# Changing a minibinder against a bacterial phosphatase

Target phosphatase: MRATLKTAAGYLSTLVTRYTPLDLSRPSLEGIFNVLPITNSILTSGQPTEAQLQCVRDAGYRHVINLAPHGIENALPDERASLEALGIQYTHIPVDFKNPTEAHFAQFCETLQGLGDTKVLVHCAANMRVSAFMFRYRRDVLDEPAERLLDDLHSIWEPFGVWKKFIATPPPDPEAQA

Starting binder: MSELERFRRLVEIQLSLLILVLNSRRDDEASEENQELLAILIESPDDFFRAFDDDDRSDRDRDR

This is the structural model for those sequences.
């Protein structure tokens, strides 16, 4: 219930800020909808506002990965243009919420690994796609123990349907590959 | 999407958010279904409202 209220209020705040003259967002990293730091170089979240993208730039972030399709209701009008004006590189991997694919996950992993220590913000609408992708990245690529990763994932949501299957996909078995 | 259609969708989203929040408060055992519906509404509003259509029209009836 408390997480439900927080998520609903945060999402509503992104809509009001997007579609009215009122800016309900806090102009800080901590104020970004459903924000969750992962490492010193990886910050995850739901949709940031334009003012919050300035905060992301000021905090030293130089790359944004967006997993949401551009046409969703809390999306910025032209996020690529906003980020270009800030000198931030933009990678768009539009993950259909009904159908996360291994090809999109592979692209996500390749992009993150290619960034090294570059500070990156990874976001979607509400951090649900992102937290699931990040769970598998941390398990499969960073080799982090799964029980710690579940606390982070479940702080955002409990995956269901195709997302439950997505996070349950095991890392490749080295013996099976031989 | 036209501006009128987007305005209507935003109103529908706001009403659905309110209903989901009120249902969670009334039922302290906040159902897994409420949380799933909230996730779909926020991450994919088109799927949220299409799910009502699909349930109402099942895939066979819809295809006619």

All structures and binding effects described here were predicted, and none were measured.

## 1. R6L/S24Y/E36Q/S44T

The predicted effect of R6L/S24Y/E36Q/S44T on binding was strongly unfavorable relative to the starting binder, the first parent. In that parent, binder Arg6 lay against target Tyr19 and formed a salt bridge with target Glu73, which leucine cannot do. Binder Ser24 grazed target Met1 and Thr4, while binder Glu36 and Ser44 met target Phe160 and Phe97, respectively. The mutant could not be placed reliably, leaving the cause unresolved.

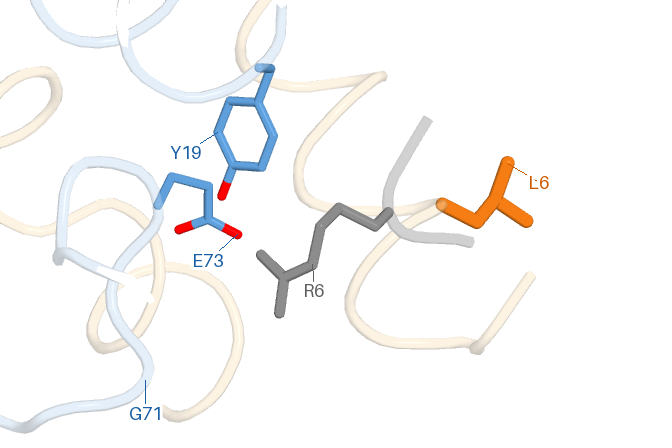
R6L overlaid on the parent's pose near target Tyr19 and Glu73, with the old side chain gray, the new one orange and target residues blue. In every panel, a dashed line is a polar contact in that particular model; the text counts only contacts that most of the models share.

## 2. R9Y/I40V/E43L

Of the parent and the R9Y/I40V/E43L mutant, the better predicted binder was the parent, by far. Binder Glu43 had formed a salt bridge with target Arg129 and hydrogen bonds to the backbone of target Ala126 and Met128. A leucine side chain can supply neither, which may explain why no dependable pose emerged. However, the other changes also altered interface residues: binder Arg9 had touched target Glu73, and binder Ile40 target Phe160.

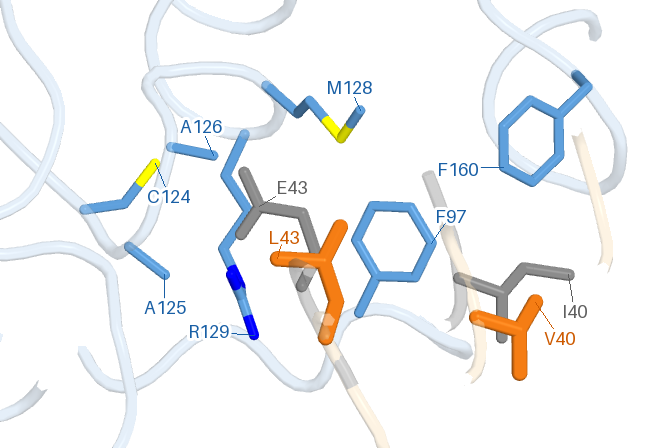
E43L and I40V, with target residues including Phe97, Met128, Arg129 and Phe160.

## 3. A30L/E36I/S44A

The A30L/E36I/S44A mutant was expected to bind much less avidly than the parent. Leu30, in a binder loop, made new contacts with target Thr4 and Leu5, and binder Ile36 and Ala44 kept their predecessors' aromatic partners. Elsewhere, binder Leu38 reached target Ala8, but binder Arg25 left target Met1 and binder Glu43 stopped packing against target Ala125 and Ala126. Those losses may have contributed, though the contacts did not clearly explain so large a drop.

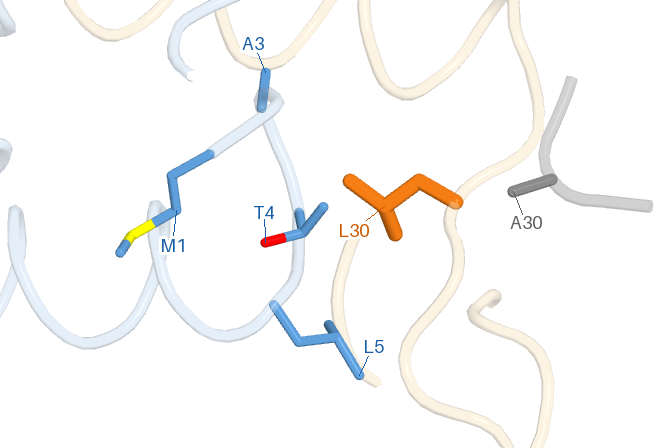
A30L with target Met1, Ala3, Thr4 and Leu5.

## 4. R6M/S24G/D47L

The computed effect of R6M/S24G/D47L on binding was strongly negative. The changes removed the charges behind the salt bridges from binder Arg6 to target Glu73 and from binder Asp47 to target Lys98. Glycine, being flexible, may also have loosened the binder's first helix. Any relief of repulsion between binder Asp47 and target Asp96 apparently did not compensate, although the mutant's pose was too uncertain to check.

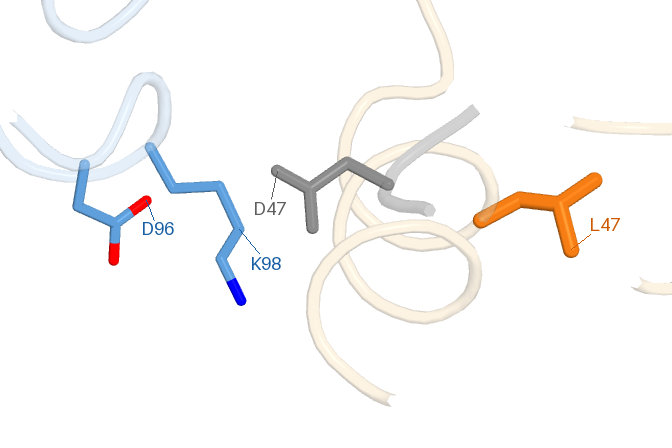
D47L overlaid on the parent's pose beside target Asp96 and Lys98.

## 5. R9A/L10Y/L38Y/P45H

For R9A/L10Y/L38Y/P45H, the binding prediction was highly unfavorable. In the parent, binder Arg9 and Pro45 rested against target Glu73, binder Leu10 against target Tyr19, and binder Leu38 against target Thr4. The tyrosines may have been too bulky for spaces that suited leucine, but there was no trustworthy model of the complex to confirm this.

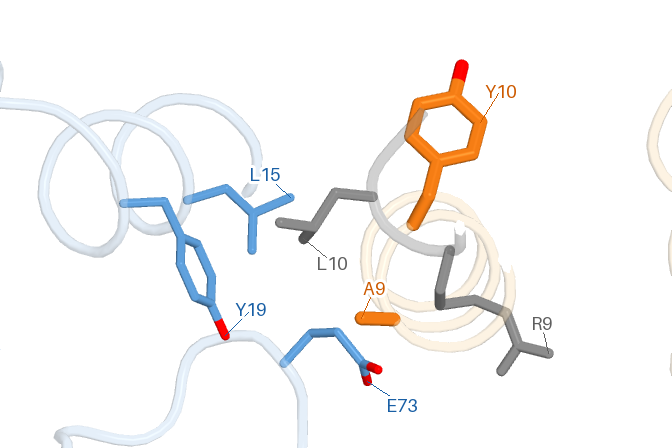
L10Y and R9A overlaid on the parent's pose near target Leu15, Tyr19 and Glu73.

## 6. Q14M/A39F/E43P

Between the parent and Q14M/A39F/E43P, the binding prediction heavily favored the parent. Binder Gln14 had touched target Leu12, and the small binder Ala39 had nestled against target Met128, Trp157 and Phe160, where phenylalanine might not fit. Proline at binder position 43 removed the glutamate's polar side chain and may have distorted the end of the second helix. The mutant had no well-defined placement.

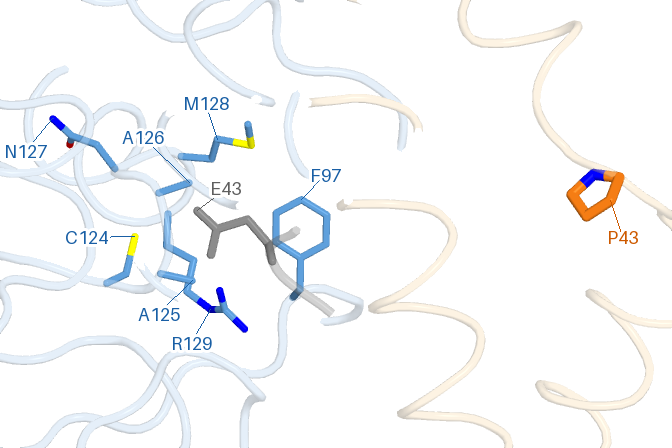
E43P overlaid on the parent's pose near target Phe97 and Cys124 through Arg129.

## 7. L38I

With L38I, the binder was expected to hold the target more avidly than the parent did. Ile38, in the binder's second helix, touched target Thr4 just as leucine had, so the contact differences lay elsewhere. Binder Gln35 gained contact with target Thr4, binder Leu17 traded target Tyr11 for Leu12, and binder Ser24 replaced Arg25 against target Met1. Binder Arg6 lost its salt bridge to target Glu73.

Isoleucine branches closer to the backbone than leucine, and this shape may have adjusted how the helices sat on the target. The mutant became the parent.

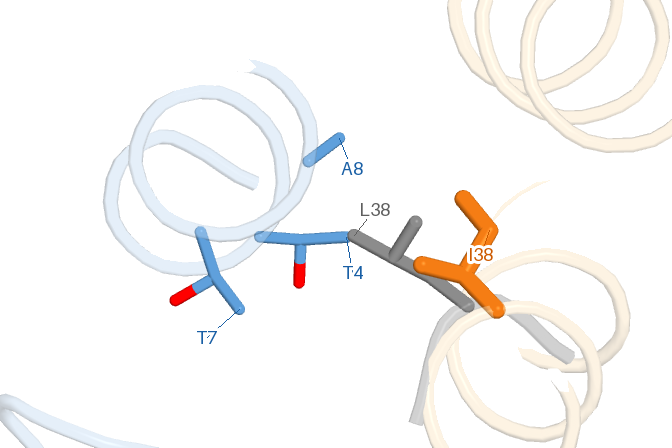
L38I with target Thr4, Thr7 and Ala8.

## 8. Q14W/A39I/E43R/P45V

Q14W/A39I/E43R/P45V had a sharply negative effect on predicted binding. Arginine at binder position 43 put a positive charge where glutamate had paired with target Arg129, suggesting repulsion. Larger side chains at binder positions 14 and 39 may have crowded target Leu12 and the Met128 and Phe160 patch, respectively. Binder Pro45, a neighbor of target Glu73, was also replaced. No reliable pose was available to distinguish these possibilities.

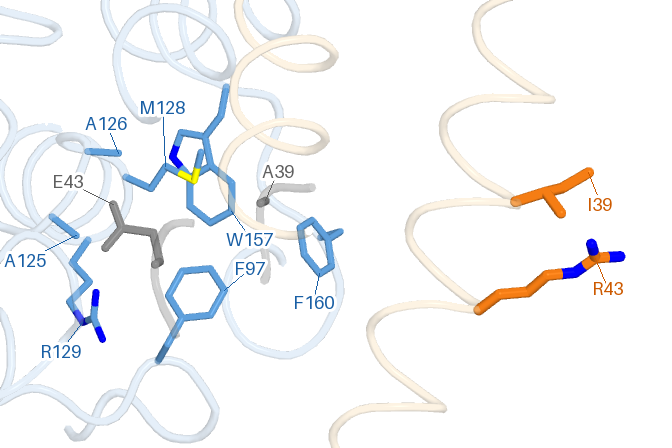
E43R and A39I overlaid on the parent's pose near target Phe97, Met128, Arg129, Trp157 and Phe160.

## 9. L10M/Q14I/E43Q

L10M/Q14I/E43Q was predicted to be unfavorable for binding. Binder Gln43 hydrogen-bonded to target Arg129, but lacked glutamate's salt bridge and its bonds to the backbone of target Ala126, Asn127 and Met128. Binder Met10 kept target Tyr19 but lost Leu15, while binder Ile14 stayed against target Leu12. Binder Arg50 also came near the like-charged target Lys98. Lost contacts and added repulsion could both have contributed.

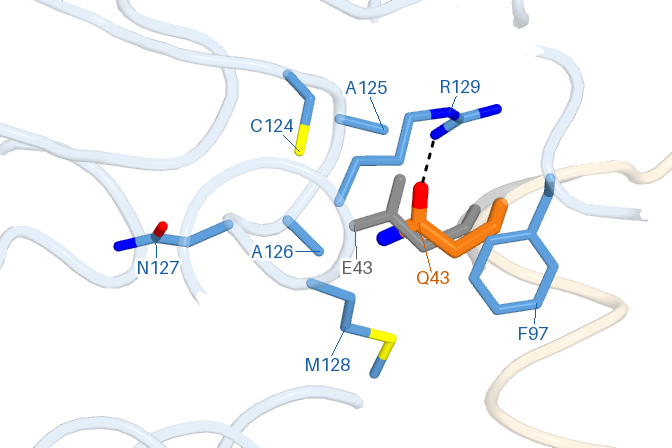
E43Q with target Phe97 and Cys124 through Arg129.

## 10. E36D

Of the parent and the E36D mutant, neither was clearly the better predicted binder. The shorter binder Asp36 still leaned on target Phe160, suggesting that either acid could serve there. Binder Ala39 gained target Trp157, while binder Ser24 and Gln35 lost their packing against target Met1 and Thr4, respectively. The parent was retained.

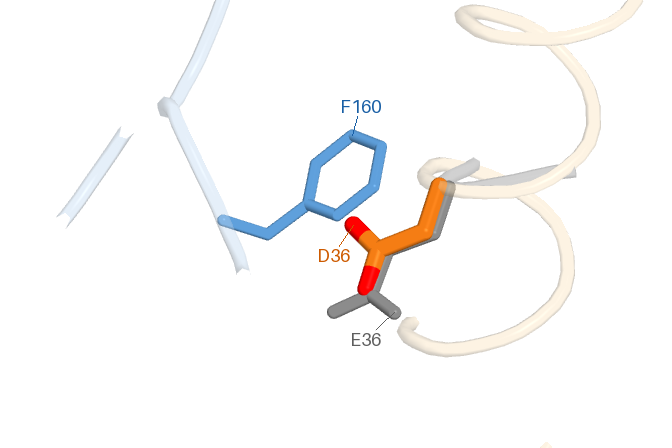
E36D beside target Phe160.

## 11. E36M/I38T/A39G/I42W

The E36M/I38T/A39G/I42W mutant was expected to bind far less avidly than the parent. All the changes lay in the binder's second helix, where Glu36 and Ala39 had met target Phe160, Ile38 target Thr4, and Ile42 target Thr7 and Tyr11. Threonine and glycine may have weakened both the helix and its nonpolar packing, and tryptophan may have been too large. The mutant's position on the target remained uncertain.

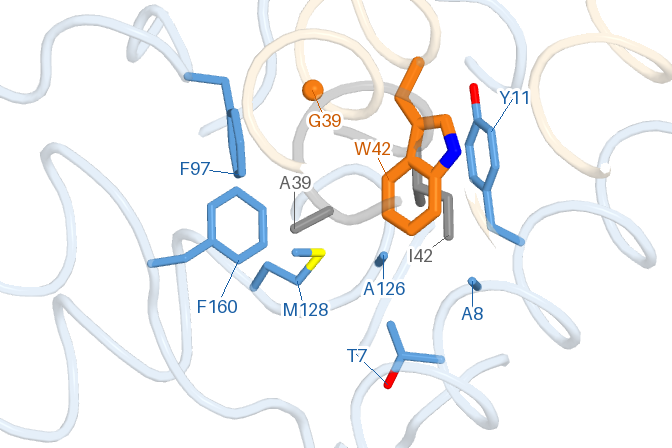
I42W and A39G, with target residues including Thr7, Tyr11, Met128 and Phe160.

## 12. L10R/L17E/Q35L/E43I

The modelled effect of L10R/L17E/Q35L/E43I on binding was severely negative. Binder Leu10 had covered target Leu15 and Tyr19, and binder Leu17 target Ala8 and Leu12. Burying charges on this largely nonpolar surface would probably be costly. The other changes did the reverse, putting nonpolar side chains where binder Gln35 and Glu43 had made hydrogen bonds. No convincing complex was obtained.

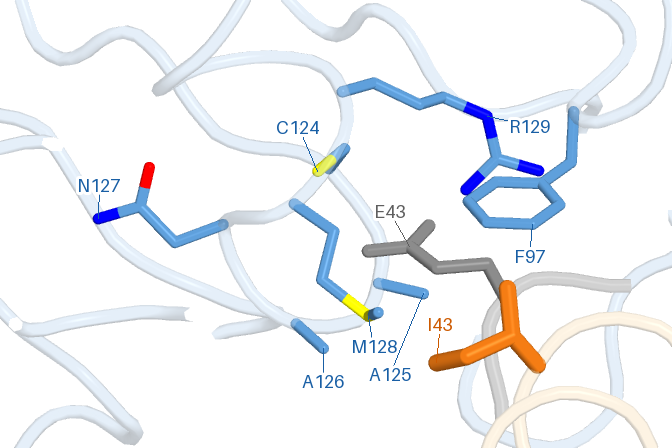
E43I with target Phe97 and Cys124 through Arg129.

## 13. R6F/E36F/I42S/E43F

The binding prediction for R6F/E36F/I42S/E43F was very unfavorable. Phenylalanine replaced binder Arg6 beside target Tyr19, binder Glu36 beside target Phe160, and binder Glu43 beside target Arg129. Any aromatic packing may have been outweighed by the loss of polar bonds at binder position 43 and of binder Ile42's bulk against target Thr7 and Tyr11. The new contacts could not be established.

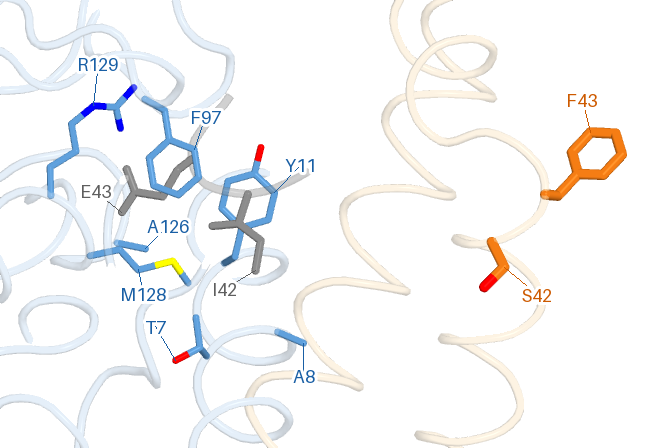
E43F and I42S overlaid on the parent's pose near target Thr7, Tyr11, Phe97 and Arg129.

## 14. S24L/Q35E/E43N

Of the parent and S24L/Q35E/E43N, the better predicted binder was the mutant. Where serine had reached only target Met1, binder Leu24 also covered target Thr4 and Leu5. Binder Glu35 kept the hydrogen bond to target Thr4 and added one to the backbone of target Met1. Binder Asn43 lost the salt bridge and the bonds to the target backbone, but still touched target Phe97 and hydrogen-bonded to target Arg129.

A charge at binder position 43 was therefore not essential. Since glutamine had lost similar bonds in a poorer mutant, the gains near the target's N-terminus may have offset a cost here, though no change was tested alone. All three were carried forward.

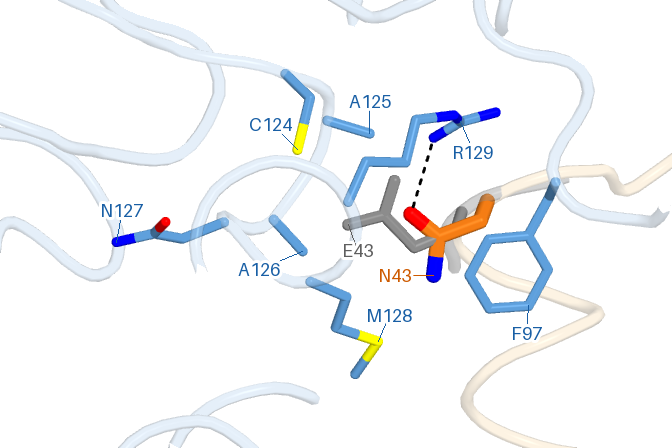
E43N with target Phe97 and Cys124 through Arg129.

## 15. R9K/R25L/L37K/F52V

The R9K/R25L/L37K/F52V mutant was expected to bind more avidly than its parent. Binder Lys9 formed a salt bridge with target Glu73, which arginine had only rested against. Binder Leu25 reached target Leu5, whereas the parent's Arg25 had no consistent partner. Binder Pro45 and Asp46 no longer lay near target Glu73, perhaps easing repulsion between the acids.

Binder positions 37 and 52 made no lasting target contact before or after. Better charge pairing and wider nonpolar coverage plausibly explained the gain, and the whole set passed into the new parent.

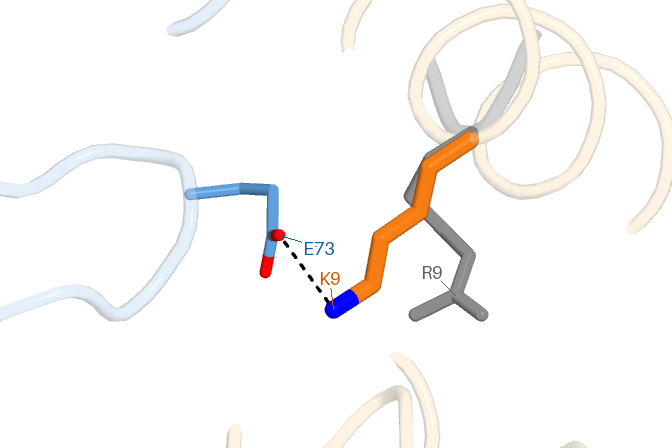
R9K beside target Glu73.

## 16. L10Q/L24F/S44A

The effect of L10Q/L24F/S44A on predicted binding was negative. Binder Gln10 kept target Tyr19 and exchanged packing against target Glu73 for a hydrogen bond. Binder Phe24 kept target Met1 and Leu5 but lost Thr4. Binder Ala44 only brushed target Ile72 and Phe97, and binder Gln14 gained target Leu15. The new contacts may not have repaid the loss of the leucines' fit.

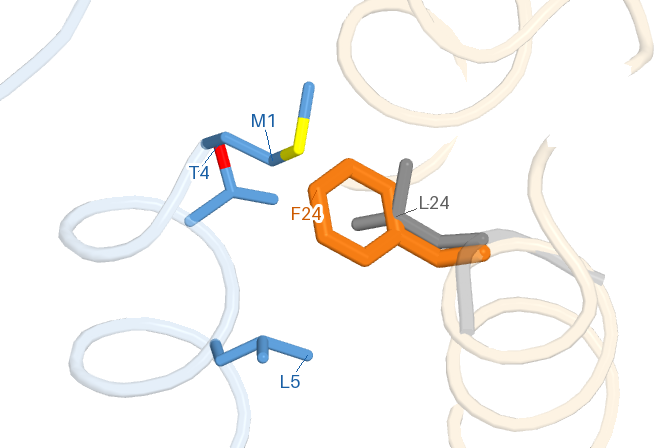
L24F with target Met1, Thr4 and Leu5.

## 17. R57I

R57I was predicted to have essentially no effect on binding. Neither arginine nor isoleucine at this position in the binder's third helix made sustained contact with the target, which probably explained the result. The change was not kept.

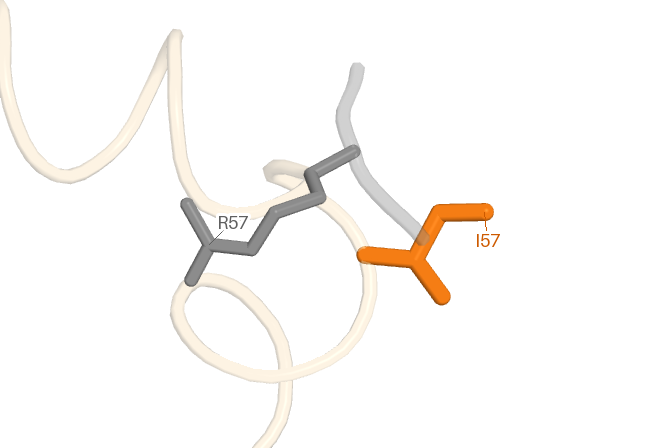
R57I, with the parent overlaid on the mutant's pose and no target residue close enough to draw.

## The final design

The best design was mutant 15, which carried R9K/S24L/R25L/Q35E/L37K/L38I/E43N/F52V relative to the start. It was predicted to bind far better than the starting binder, and its interface was modelled with confidence.

Final binder: MSELERFRKLVEIQLSLLILVLNLLRDDEASEENEEKIAILINSPDDFFRAVDDDDRSDRDRDR

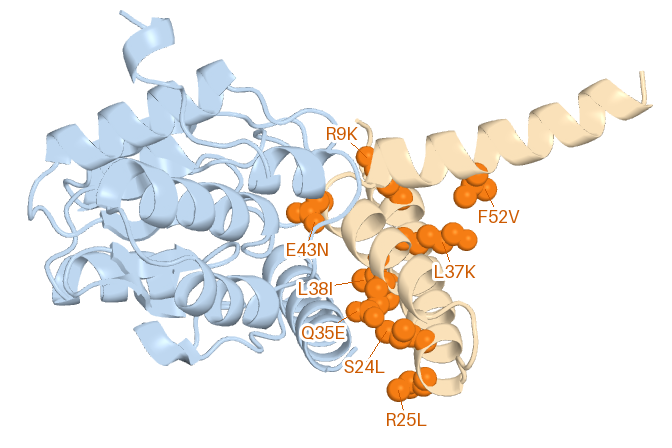
The final complex, with the target pale blue, the binder pale orange and side chains that differ from the start as orange spheres.

## What this target wants from a binder

The predictions favored aliphatic side chains along the target's N-terminal stretch: binder Leu24, Leu25 and Ile38 around target Met1, Thr4 and Leu5, binder Leu17 and Ile42 across target Thr7, Ala8, Tyr11 and Leu12, and binder Leu10 at target Tyr19. On a second patch, the best design kept a small binder Ala39 against target Met128 and Phe160, flanked by binder Ile40 and an acid at position 36.

Polar target groups were best met by complementary partners: binder Lys9 for target Glu73, binder Glu35 for target Thr4 and the Met1 backbone, binder Asp47 for target Lys98, and binder Asn43 or Glu43 for target Arg129.

The predictions disfavored mutants with nonpolar or positive residues at binder position 43, charges at 10 or 17, aromatics at 24, or replacements for Ala39 or Ile42. These warnings all came from combined changes, and among the retained changes only L38I showed its predicted benefit in isolation.